# Designing a minibinder against NAD(P)H-dependent oxidoreductase subunit E

The target was bacterial NAD(P)H-dependent oxidoreductase subunit E, or possibly one domain of it. Its binding site was a mostly helical surface, with aromatic and aliphatic side chains flanked by polar and basic ones.

Target sequence: MPEEFTDKRKQAFEAEFKKMLRHYPNKQAAVLPSLRLFEKHFRYNDEDSCEYIAGLLGLSPAKIYGVLSFYTHYNSKHHGKYRIMVCMTLPCALMGAKSIVEYLKEKLEIDVGERTEDGKFSLEKVECLAACNKAPMMQINDHYYYHLTPEKIDQILEKLE

Starting binder, 86 residues: SPEEQRELRRMIRALARFIIAMVRNGADEDQIIEKLDTLAIFFASLPPGNKEFIRQVLDAIEEAIDEEKQPRVLRKVRELRREYAN

A model of the two together, with the target as the first chain:
Amino acid sequence: MPEEFTDKRKQAFEAEFKKMLRHYPNKQAAVLPSLRLFEKHFRYNDEDSCEYIAGLLGLSPAKIYGVLSFYTHYNSKHHGKYRIMVCMTLPCALMGAKSIVEYLKEKLEIDVGERTEDGKFSLEKVECLAACNKAPMMQINDHYYYHLTPEKIDQILEKLE
Amino acid sequence: SPEEQRELRRMIRALARFIIAMVRNGADEDQIIEKLDTLAIFFASLPPGNKEFIRQVLDAIEEAIDEEKQPRVLRKVRELRREYAN
Repeated sequence: MPEEFTDKRKQAFEAEFKKMLRHYPNKQAAVLPSLRLFEKHFRYNDEDSCEYIAGLLGLSPAKIYGVLSFYTHYNSKHHGKYRIMVCMTLPCALMGAKSIVEYLKEKLEIDVGERTEDGKFSLEKVECLAACNKAPMMQINDHYYYHLTPEKIDQILEKLE
Repeated sequence: SPEEQRELRRMIRALARFIIAMVRNGADEDQIIEKLDTLAIFFASLPPGNKEFIRQVLDAIEEAIDEEKQPRVLRKVRELRREYAN
């Protein structure tokens, strides 16, 4: 169980969890969304969090473990150590996000949805939920980078070695 | 969202390939069925309108199955087809 799983933050999580469940036709459909929501609040899942989520859903922990095990394996193969997420909402696209994606594809020698051979970087397109007035922008793991140019991208990536 | 659906489909294809490899290599039927149970959970997470995609995935798995050696796996695949693809 993550250290951030405190009684106060548990209550905040469970409130959002109940809202999330309304969007799924049954508890089984909510397994992966529940694991993702827990990861969003507490950074990772483990054996204890799977048992906790199973209790909330009224499902066997084995079902939760099976999904987590594959999800973790899939992510280790499809996401790099540094997960680069370029904002592609319409305002960001108008500010040149496509050029940034093409630059990253060429520099990293991968396509969108791929990971570099050394496992260091992966590249994704995402929707931006925040202020697009700082475009072109990307997120790498938990950090946001704004007003991107090829030169700034080079500087950012050099620091991630 | 459309991007979440695309990622979920990619995960489903990756899991299906893993299952096909298990079937072709003669893995224990209980282990294959466990992975099929995980696959069912991913199917359940898909929004409406994905029945043809699910059918295609199950067709690919079924093609790999040896009916004489893996009758329980075959029954499980047909069960999933009835539940998610019909």

All structures and effects on binding were predicted by computer, not measured. A script chose the changes, and each candidate was built on and compared with the working design, the best one so far.

## 1. Binder positions 18 and 28

The first candidate changed Phe18 to Ile in helix 1 and Asp28 to Pro in a loop. Neither original residue touched the target steadily. Were the binder to take on both, the predicted result would be improved binding, and this became the working design.

Ile18 packed against target Phe70, as binder Met11 now did, while Pro28 made no steady contact. Better nonpolar cover of that ring may have helped, though neither change was tested alone.

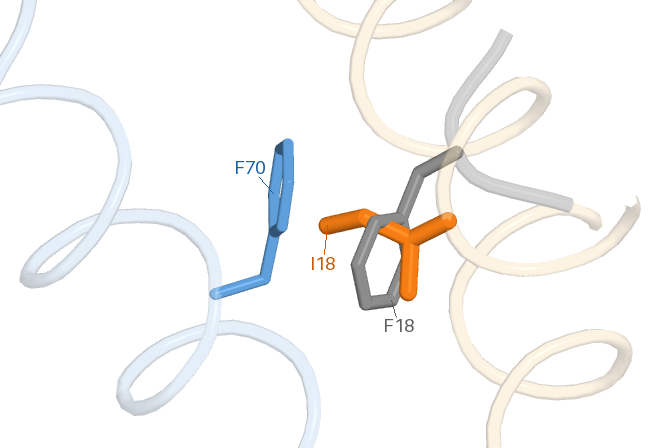
Phe18 to Ile beside target Phe70, with the old side chain gray, the new one orange and target residues blue. In every panel, a dashed line is a polar contact in that particular model; some don't hold up in repeat predictions, and the text doesn't count them.

## 2. Binder positions 14 and 41

Ala14 to Ile altered a helix 1 residue resting on target Tyr74. Ile41 to Gln altered a helix 2 residue nestled among target Gln28, Val31, Lys63 and Val67. The pair was predicted to be unfavorable for binding and was dropped.

Ile14 reached target Phe70, Tyr74 and His78, but Gln41 kept only Val67. Lost packing around the polar amide plausibly outweighed any gain.

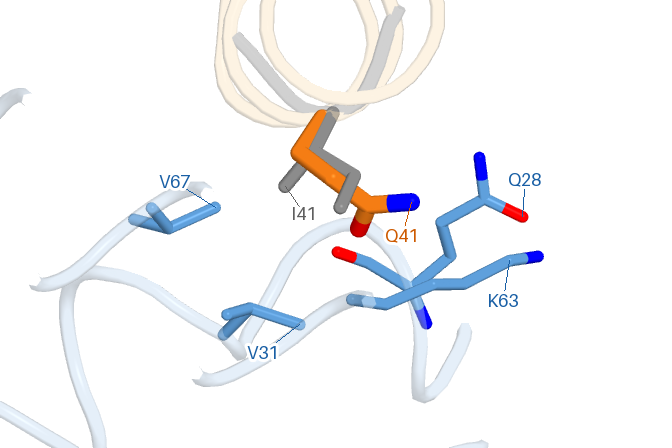
Ile41 to Gln among target Gln28, Val31, Lys63 and Val67.

## 3. Binder position 45

Ser45 to Gly removed a helix 2 side chain from a position hydrogen-bonded to the backbone of target Ala29. For this variant, predicted binding strength persisted, and the working design stood. Gly45 only grazed Ala29, suggesting that the bond had contributed little.

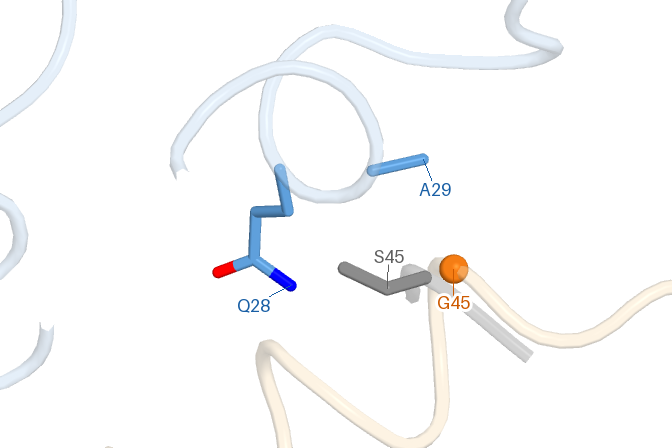
Ser45 to Gly near target Gln28 and Ala29.

## 4. Binder position 14

Ala14 to Glu replaced the methyl group lying against target Tyr74. The binder carrying it outperformed the working design in predicted binding and took its place.

Glu14 packed against target Phe70, Tyr74 and Lys77 and formed a salt bridge with Lys77. Its methylenes probably suited the rings while its carboxylate reached the positive charge beside them.

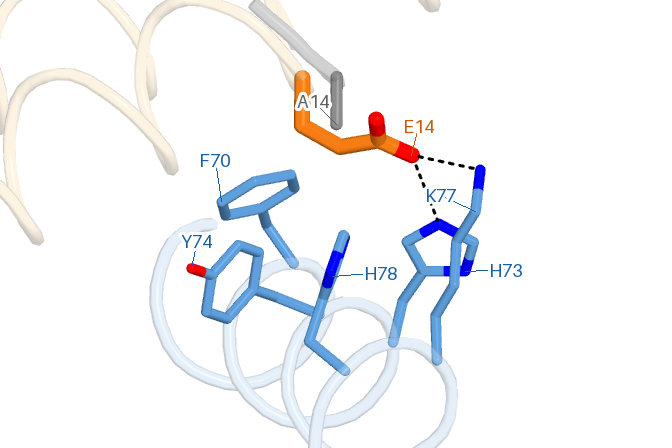
Ala14 to Glu near target Phe70, Tyr74 and Lys77.

## 5. Binder positions 3, 41, 42 and 44

This candidate combined Glu3 to Lys, Ile41 to Val, Phe42 to Arg and Ala44 to Asn. Glu3 had no steady partner, Ile41 sat in its cluster around target Val31, Phe42 lay on target Leu32, Val67 and Phe70, and Ala44 met target Gln28. The set tended to worsen modelled binding greatly and was discarded.

No reliable binding arrangement emerged. Arginine's charge on a hydrophobic patch was a likely culprit, but was not tested separately.

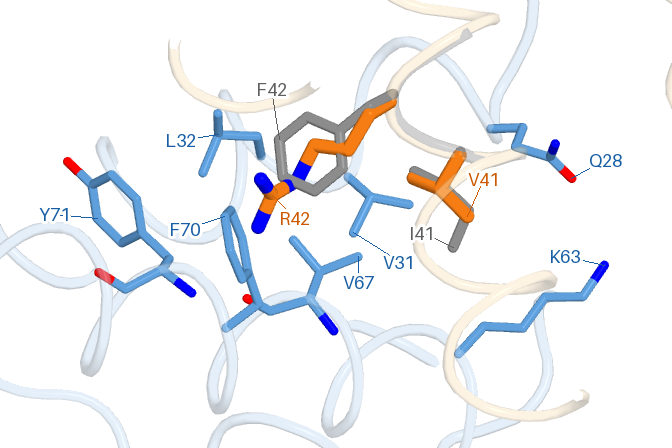
Ile41 to Val and Phe42 to Arg, overlaid on the earlier pose near target Val31, Leu32, Val67 and Phe70.

## 6. Binder position 14

Glu14 to Ile replaced the residue paired with target Lys77. Were the binder to adopt it, the expected result would be a loss of binding, so Glu14 stayed.

Ile14 still touched target Phe70 and Tyr74, but the salt bridge vanished and the binder shifted, bringing its Arg10 near the like charge of target Arg83. Nonpolar contact alone seemed unable to replace the ion pair.

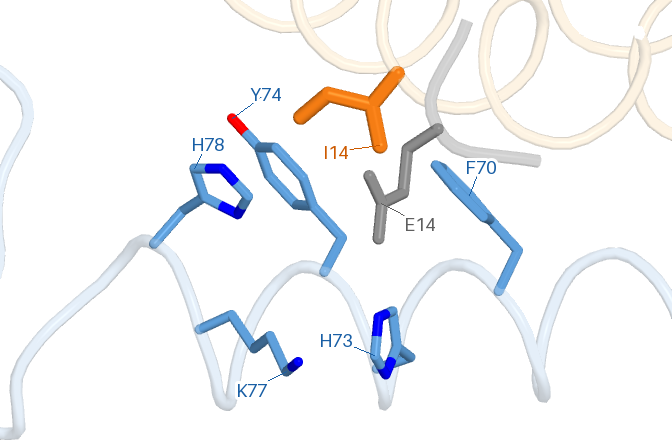
Glu14 to Ile near target Phe70, Tyr74 and Lys77.

## 7. Binder positions 14 and 41

Glu14 to Trp and Ile41 to Gln replaced the partners of target Lys77 and Val31, among others. Together they were computed to be strongly unfavorable for binding and were not kept.

Trp14 met target Phe70, Tyr74 and His78 but not Lys77, and Gln41 retained only Lys63 and Val67. Binder Glu7 also lost its salt bridge to target Arg36, and binder Tyr84 its hydrogen bond to target Gln28. Weakening both helices' contacts may explain the large drop.

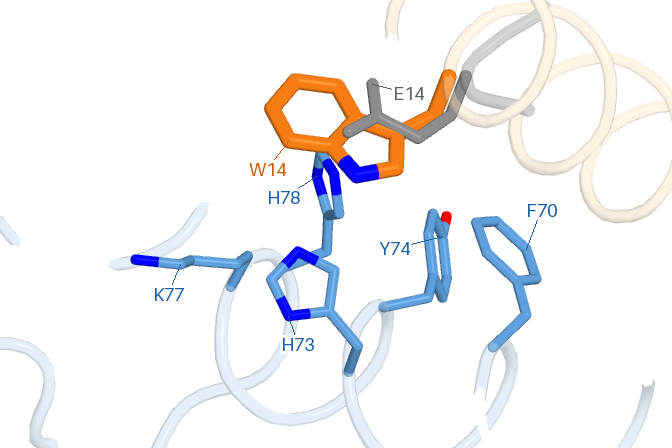
Glu14 to Trp near target Phe70, Tyr74, Lys77 and His78.

## 8. Binder positions 18, 40, 42 and 44

The changes were Ile18 to Met, Ala40 to Ile, Phe42 to Tyr and Ala44 to Val. Ile18 and Phe42 both touched target Phe70, Ala44 rested on target Gln28, and Ala40 brushed it. Predicted binding strength held steady, so nothing was carried forward.

Met18 and Ile40 made much the same contacts as before, and Val44 added target Ala29. Tyr42 kept its packing and hydrogen-bonded to the backbone of target Val67 and Tyr71. The binder's links to target Arg36 and Gln28 through Glu7 and Tyr84 broke, so gains and losses may have cancelled.

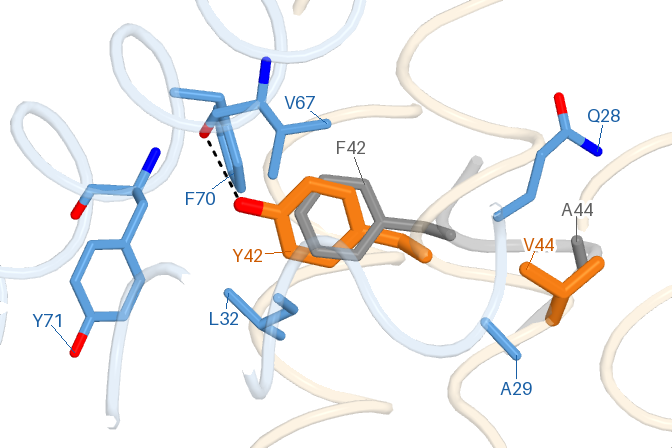
Phe42 to Tyr and Ala44 to Val near target Gln28, Ala29, Val67 and Tyr71.

## 9. Binder position 50

Asn50 to Thr altered a loop residue with no steady target contact. This binder matched the working design in modelled binding and was set aside.

Thr50 found no partner either. Binder Glu7 traded target Arg36 for packing and a hydrogen bond with Tyr74, suggesting that its salt bridge was replaceable.

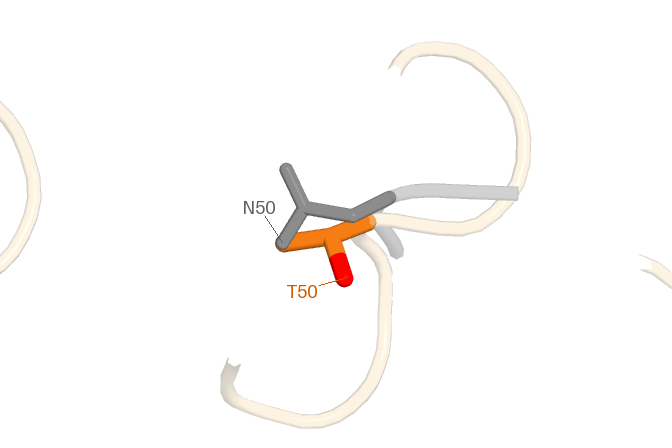
Asn50 to Thr, with no target residue close enough to draw.

## 10. Binder positions 3, 14, 15 and 84

Glu3 to Asp, Glu14 to Asn, Leu15 to Phe and Tyr84 to Asn came together. Glu3 had no steady contact, while the others engaged target Lys77, Phe70 and Gln28, respectively. The combination tended to weaken predicted binding sharply and was dropped.

Asn14 and Phe15 still touched target Phe70, but Asp3 and Asn84 had no steady partners, and both salt bridges, to target Lys77 and Arg36, disappeared. The polar losses probably added up.

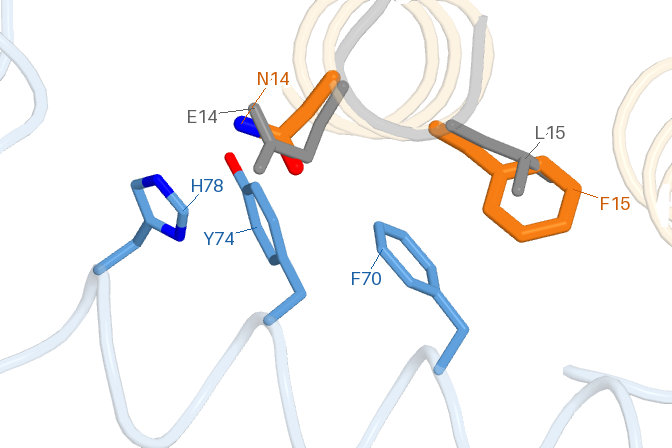
Glu14 to Asn and Leu15 to Phe near target Phe70, Tyr74 and His78.

## 11. Binder position 16

Ala16 to Gly trimmed a helix 1 residue that made no steady target contact. Were the binder to carry it, essentially no change in binding would be expected, and the working design remained. Gly16 also lacked a partner, and binder Glu14 stopped packing on target Lys77 at no evident cost.

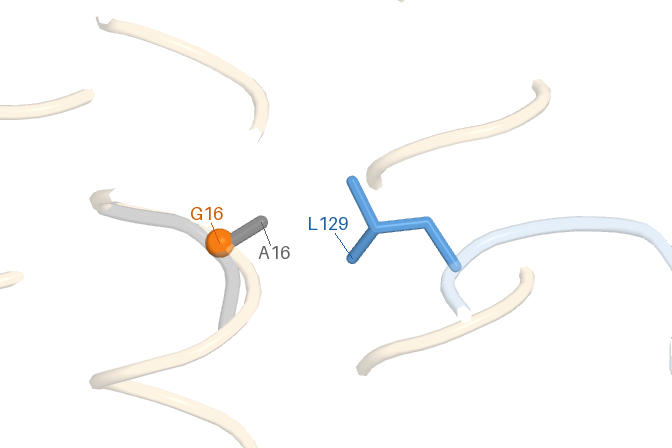
Ala16 to Gly near target Leu129.

## 12. Binder positions 42, 45, 50 and 79

This candidate carried Phe42 to Leu, Ser45 to Gly, Asn50 to Thr and, in helix 4, Glu79 to Gln. Phe42 covered target Leu32, Val67 and Phe70, Ser45 by now only skimmed target Ala29, and the others had no steady contacts. The set was predicted to be favorable for binding and became the working design.

Leu42 packed only on target Phe70, and the other three gained nothing, so the contacts did not explain the improvement. Gly45 and Thr50 had each been neutral alone, pointing tentatively to Leu42, Gln79 or a combined effect.

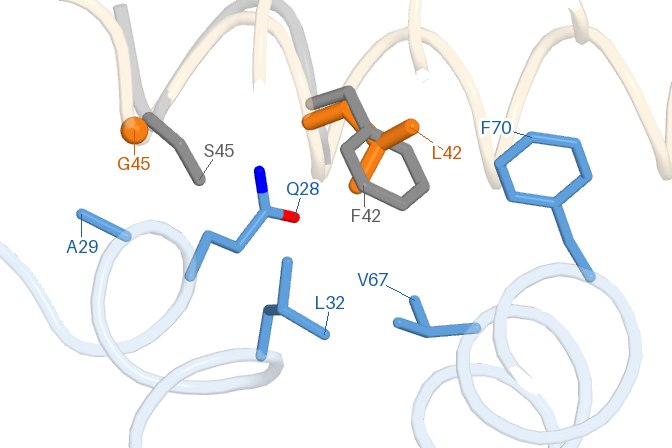
Phe42 to Leu and Ser45 to Gly near target Ala29, Leu32, Val67 and Phe70.

## 13. Binder positions 14, 18, 38 and 41

The changes were Glu14 to Asp, Ile18 to Leu, Thr38 to Ser and Ile41 to Val. Glu14 paired with target Lys77, Ile18 touched Phe70, Thr38 lay on Gly66 and Val67, and Ile41 occupied its usual cluster. For this variant, computed binding strength shrank, and it was discarded.

The binder shifted. Asp14 paired with target Arg83 instead, Val41 kept its partners, Ser38 loosened, and Leu18 and Leu42 lost target Phe70. New contacts from binder arginines to target Val126, Leu129 and Asp142 apparently could not compensate.

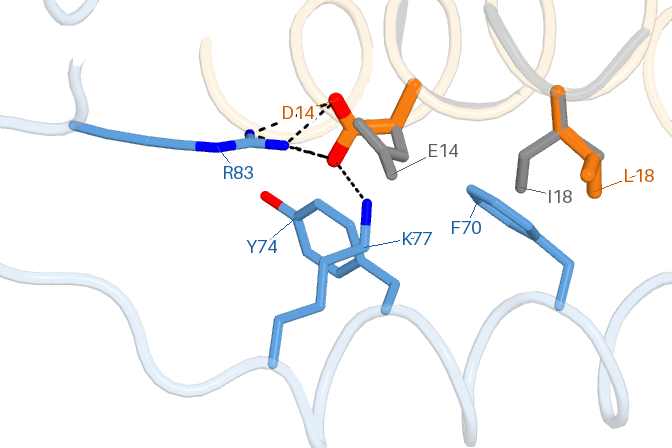
Glu14 to Asp and Ile18 to Leu near target Phe70, Tyr74, Lys77 and Arg83.

## 14. Binder positions 27 and 40

Ala27 to Lys altered a loop residue without steady target contact, and Ala40 to Gly one that grazed target Gln28. This binder was on a par with the working design in predicted binding and was not adopted.

Neither position gained a partner, consistent with peripheral roles. A new hydrogen bond from binder Glu7 to target His79 brought no clear benefit.

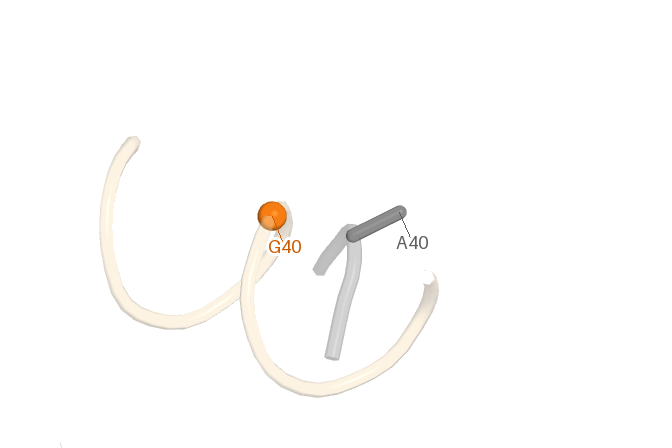
Ala40 to Gly, with no target residue within drawing range.

## 15. Binder positions 4, 10, 41 and 44

Glu4 to Gln and Arg10 to Gln altered residues brushing target Arg36 and Tyr74, respectively. Ile41 to Gly and Ala44 to Gln altered two that packed around target Gln28. The set tended to reduce modelled binding severely and was dropped.

Gln4 and Gln44 kept similar contacts, Gln10 hydrogen-bonded to target Tyr74, and Glu14 to His78. However, Gly41 lost nearly all contact, and binder Tyr84 released target Gln28. The gap left at position 41 was the likeliest cause.

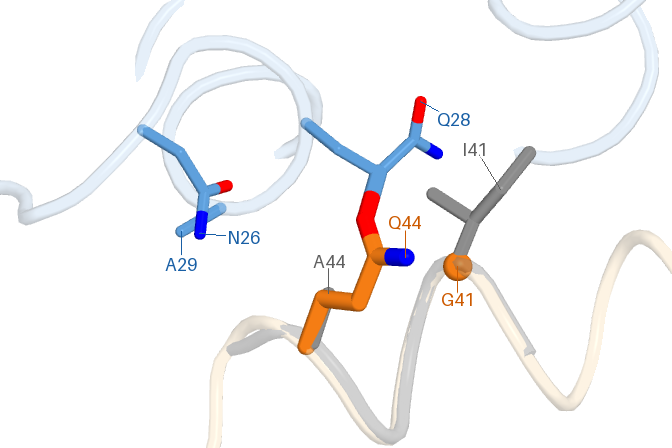
Ala44 to Gln and Ile41 to Gly near target Asn26, Gln28 and Ala29.

## 16. Binder positions 44 and 75

Ala44 to Ser added a hydroxyl against target Gln28 and Ala29, while Arg75 to Ala shortened a helix 4 residue with no steady contact. The pair was predicted to be neutral for binding and was not kept.

Ser44 preserved the packing and hydrogen-bonded to Gln28, and Ala75 had no partner. The new bond may merely have replaced one with water.

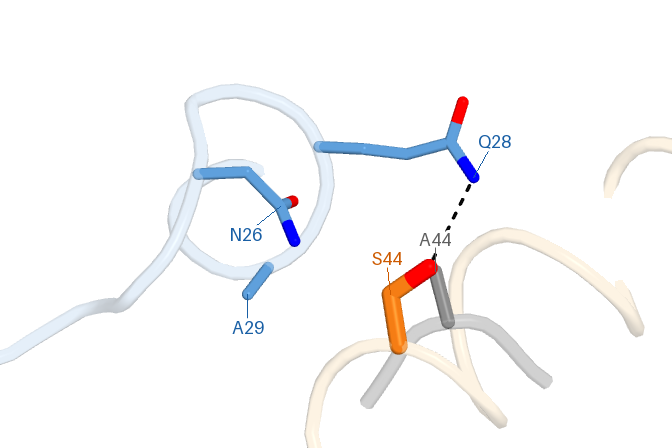
Ala44 to Ser near target Asn26, Gln28 and Ala29.

## 17. Binder positions 10, 11, 42 and 44

This candidate combined Arg10 to Met, Met11 to Lys, Leu42 to Met and Ala44 to Ser. Arg10 grazed target Tyr74, Met11 packed among Leu32, Phe70, Tyr71 and Tyr74, Leu42 touched Phe70, and Ala44 met Gln28 and Ala29. Predicted binding strength fell steeply, and the working design stood.

No dependable complex was obtained. Ser44 had been tolerated before, and burying lysine's charge among aromatic rings was the leading suspect, though an unproven one.

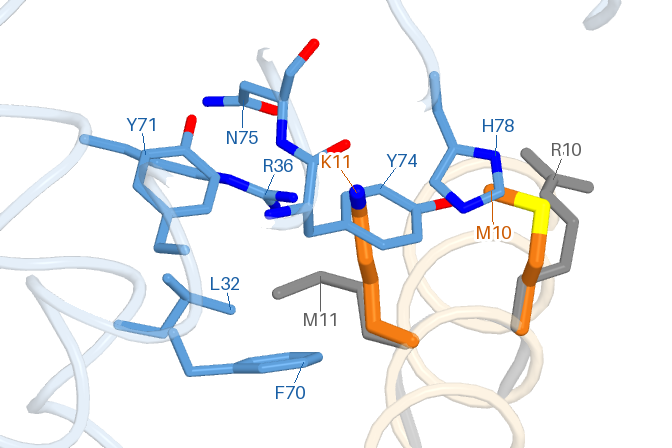
Met11 to Lys and Arg10 to Met, overlaid on the earlier pose near target Leu32, Phe70, Tyr71 and Tyr74.

## What the predictions favored

Candidate 12 was the best overall, with a confidently modelled interface and far better predicted binding than the start. It carried Ala14 to Glu, Phe18 to Ile, Asp28 to Pro, Phe42 to Leu, Ser45 to Gly, Asn50 to Thr and Glu79 to Gln.

Final binder: SPEEQRELRRMIRELARIIIAMVRNGAPEDQIIEKLDTLAILFAGLPPGTKEFIRQVLDAIEEAIDEEKQPRVLRKVRQLRREYAN

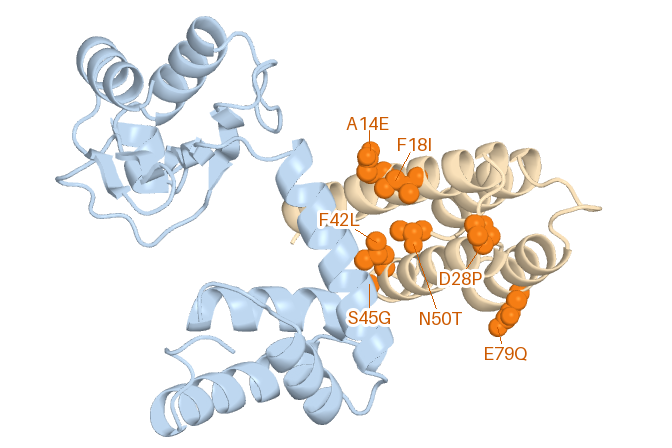
The final complex, with the target pale blue, the binder pale orange and side chains that differ from the start as orange spheres.

The predictions favored nonpolar cover of target Phe70, supplied by binder Met11, Leu15, Ile18 and Leu42, with Met11 also reaching target Leu32, Tyr71 and Tyr74. On helix 2, they favored Ile41 against target Val31 and Val67, with Thr38 alongside. The clearest single preference was Glu14, long enough to lie across the rings and pair with target Lys77.

Binder positions 16, 27, 40, 45, 50 and 75 tolerated the changes tried, and position 44 accepted small side chains. The polar links from binder Glu7 and Tyr84 appeared less essential, and extra hydrogen bonds did not reliably help.

The predictions argued against giving up Glu14. On evidence from combined changes only, they also disfavored shrinking Ile41 or making it polar, and placing a positive charge at binder position 11 or 42.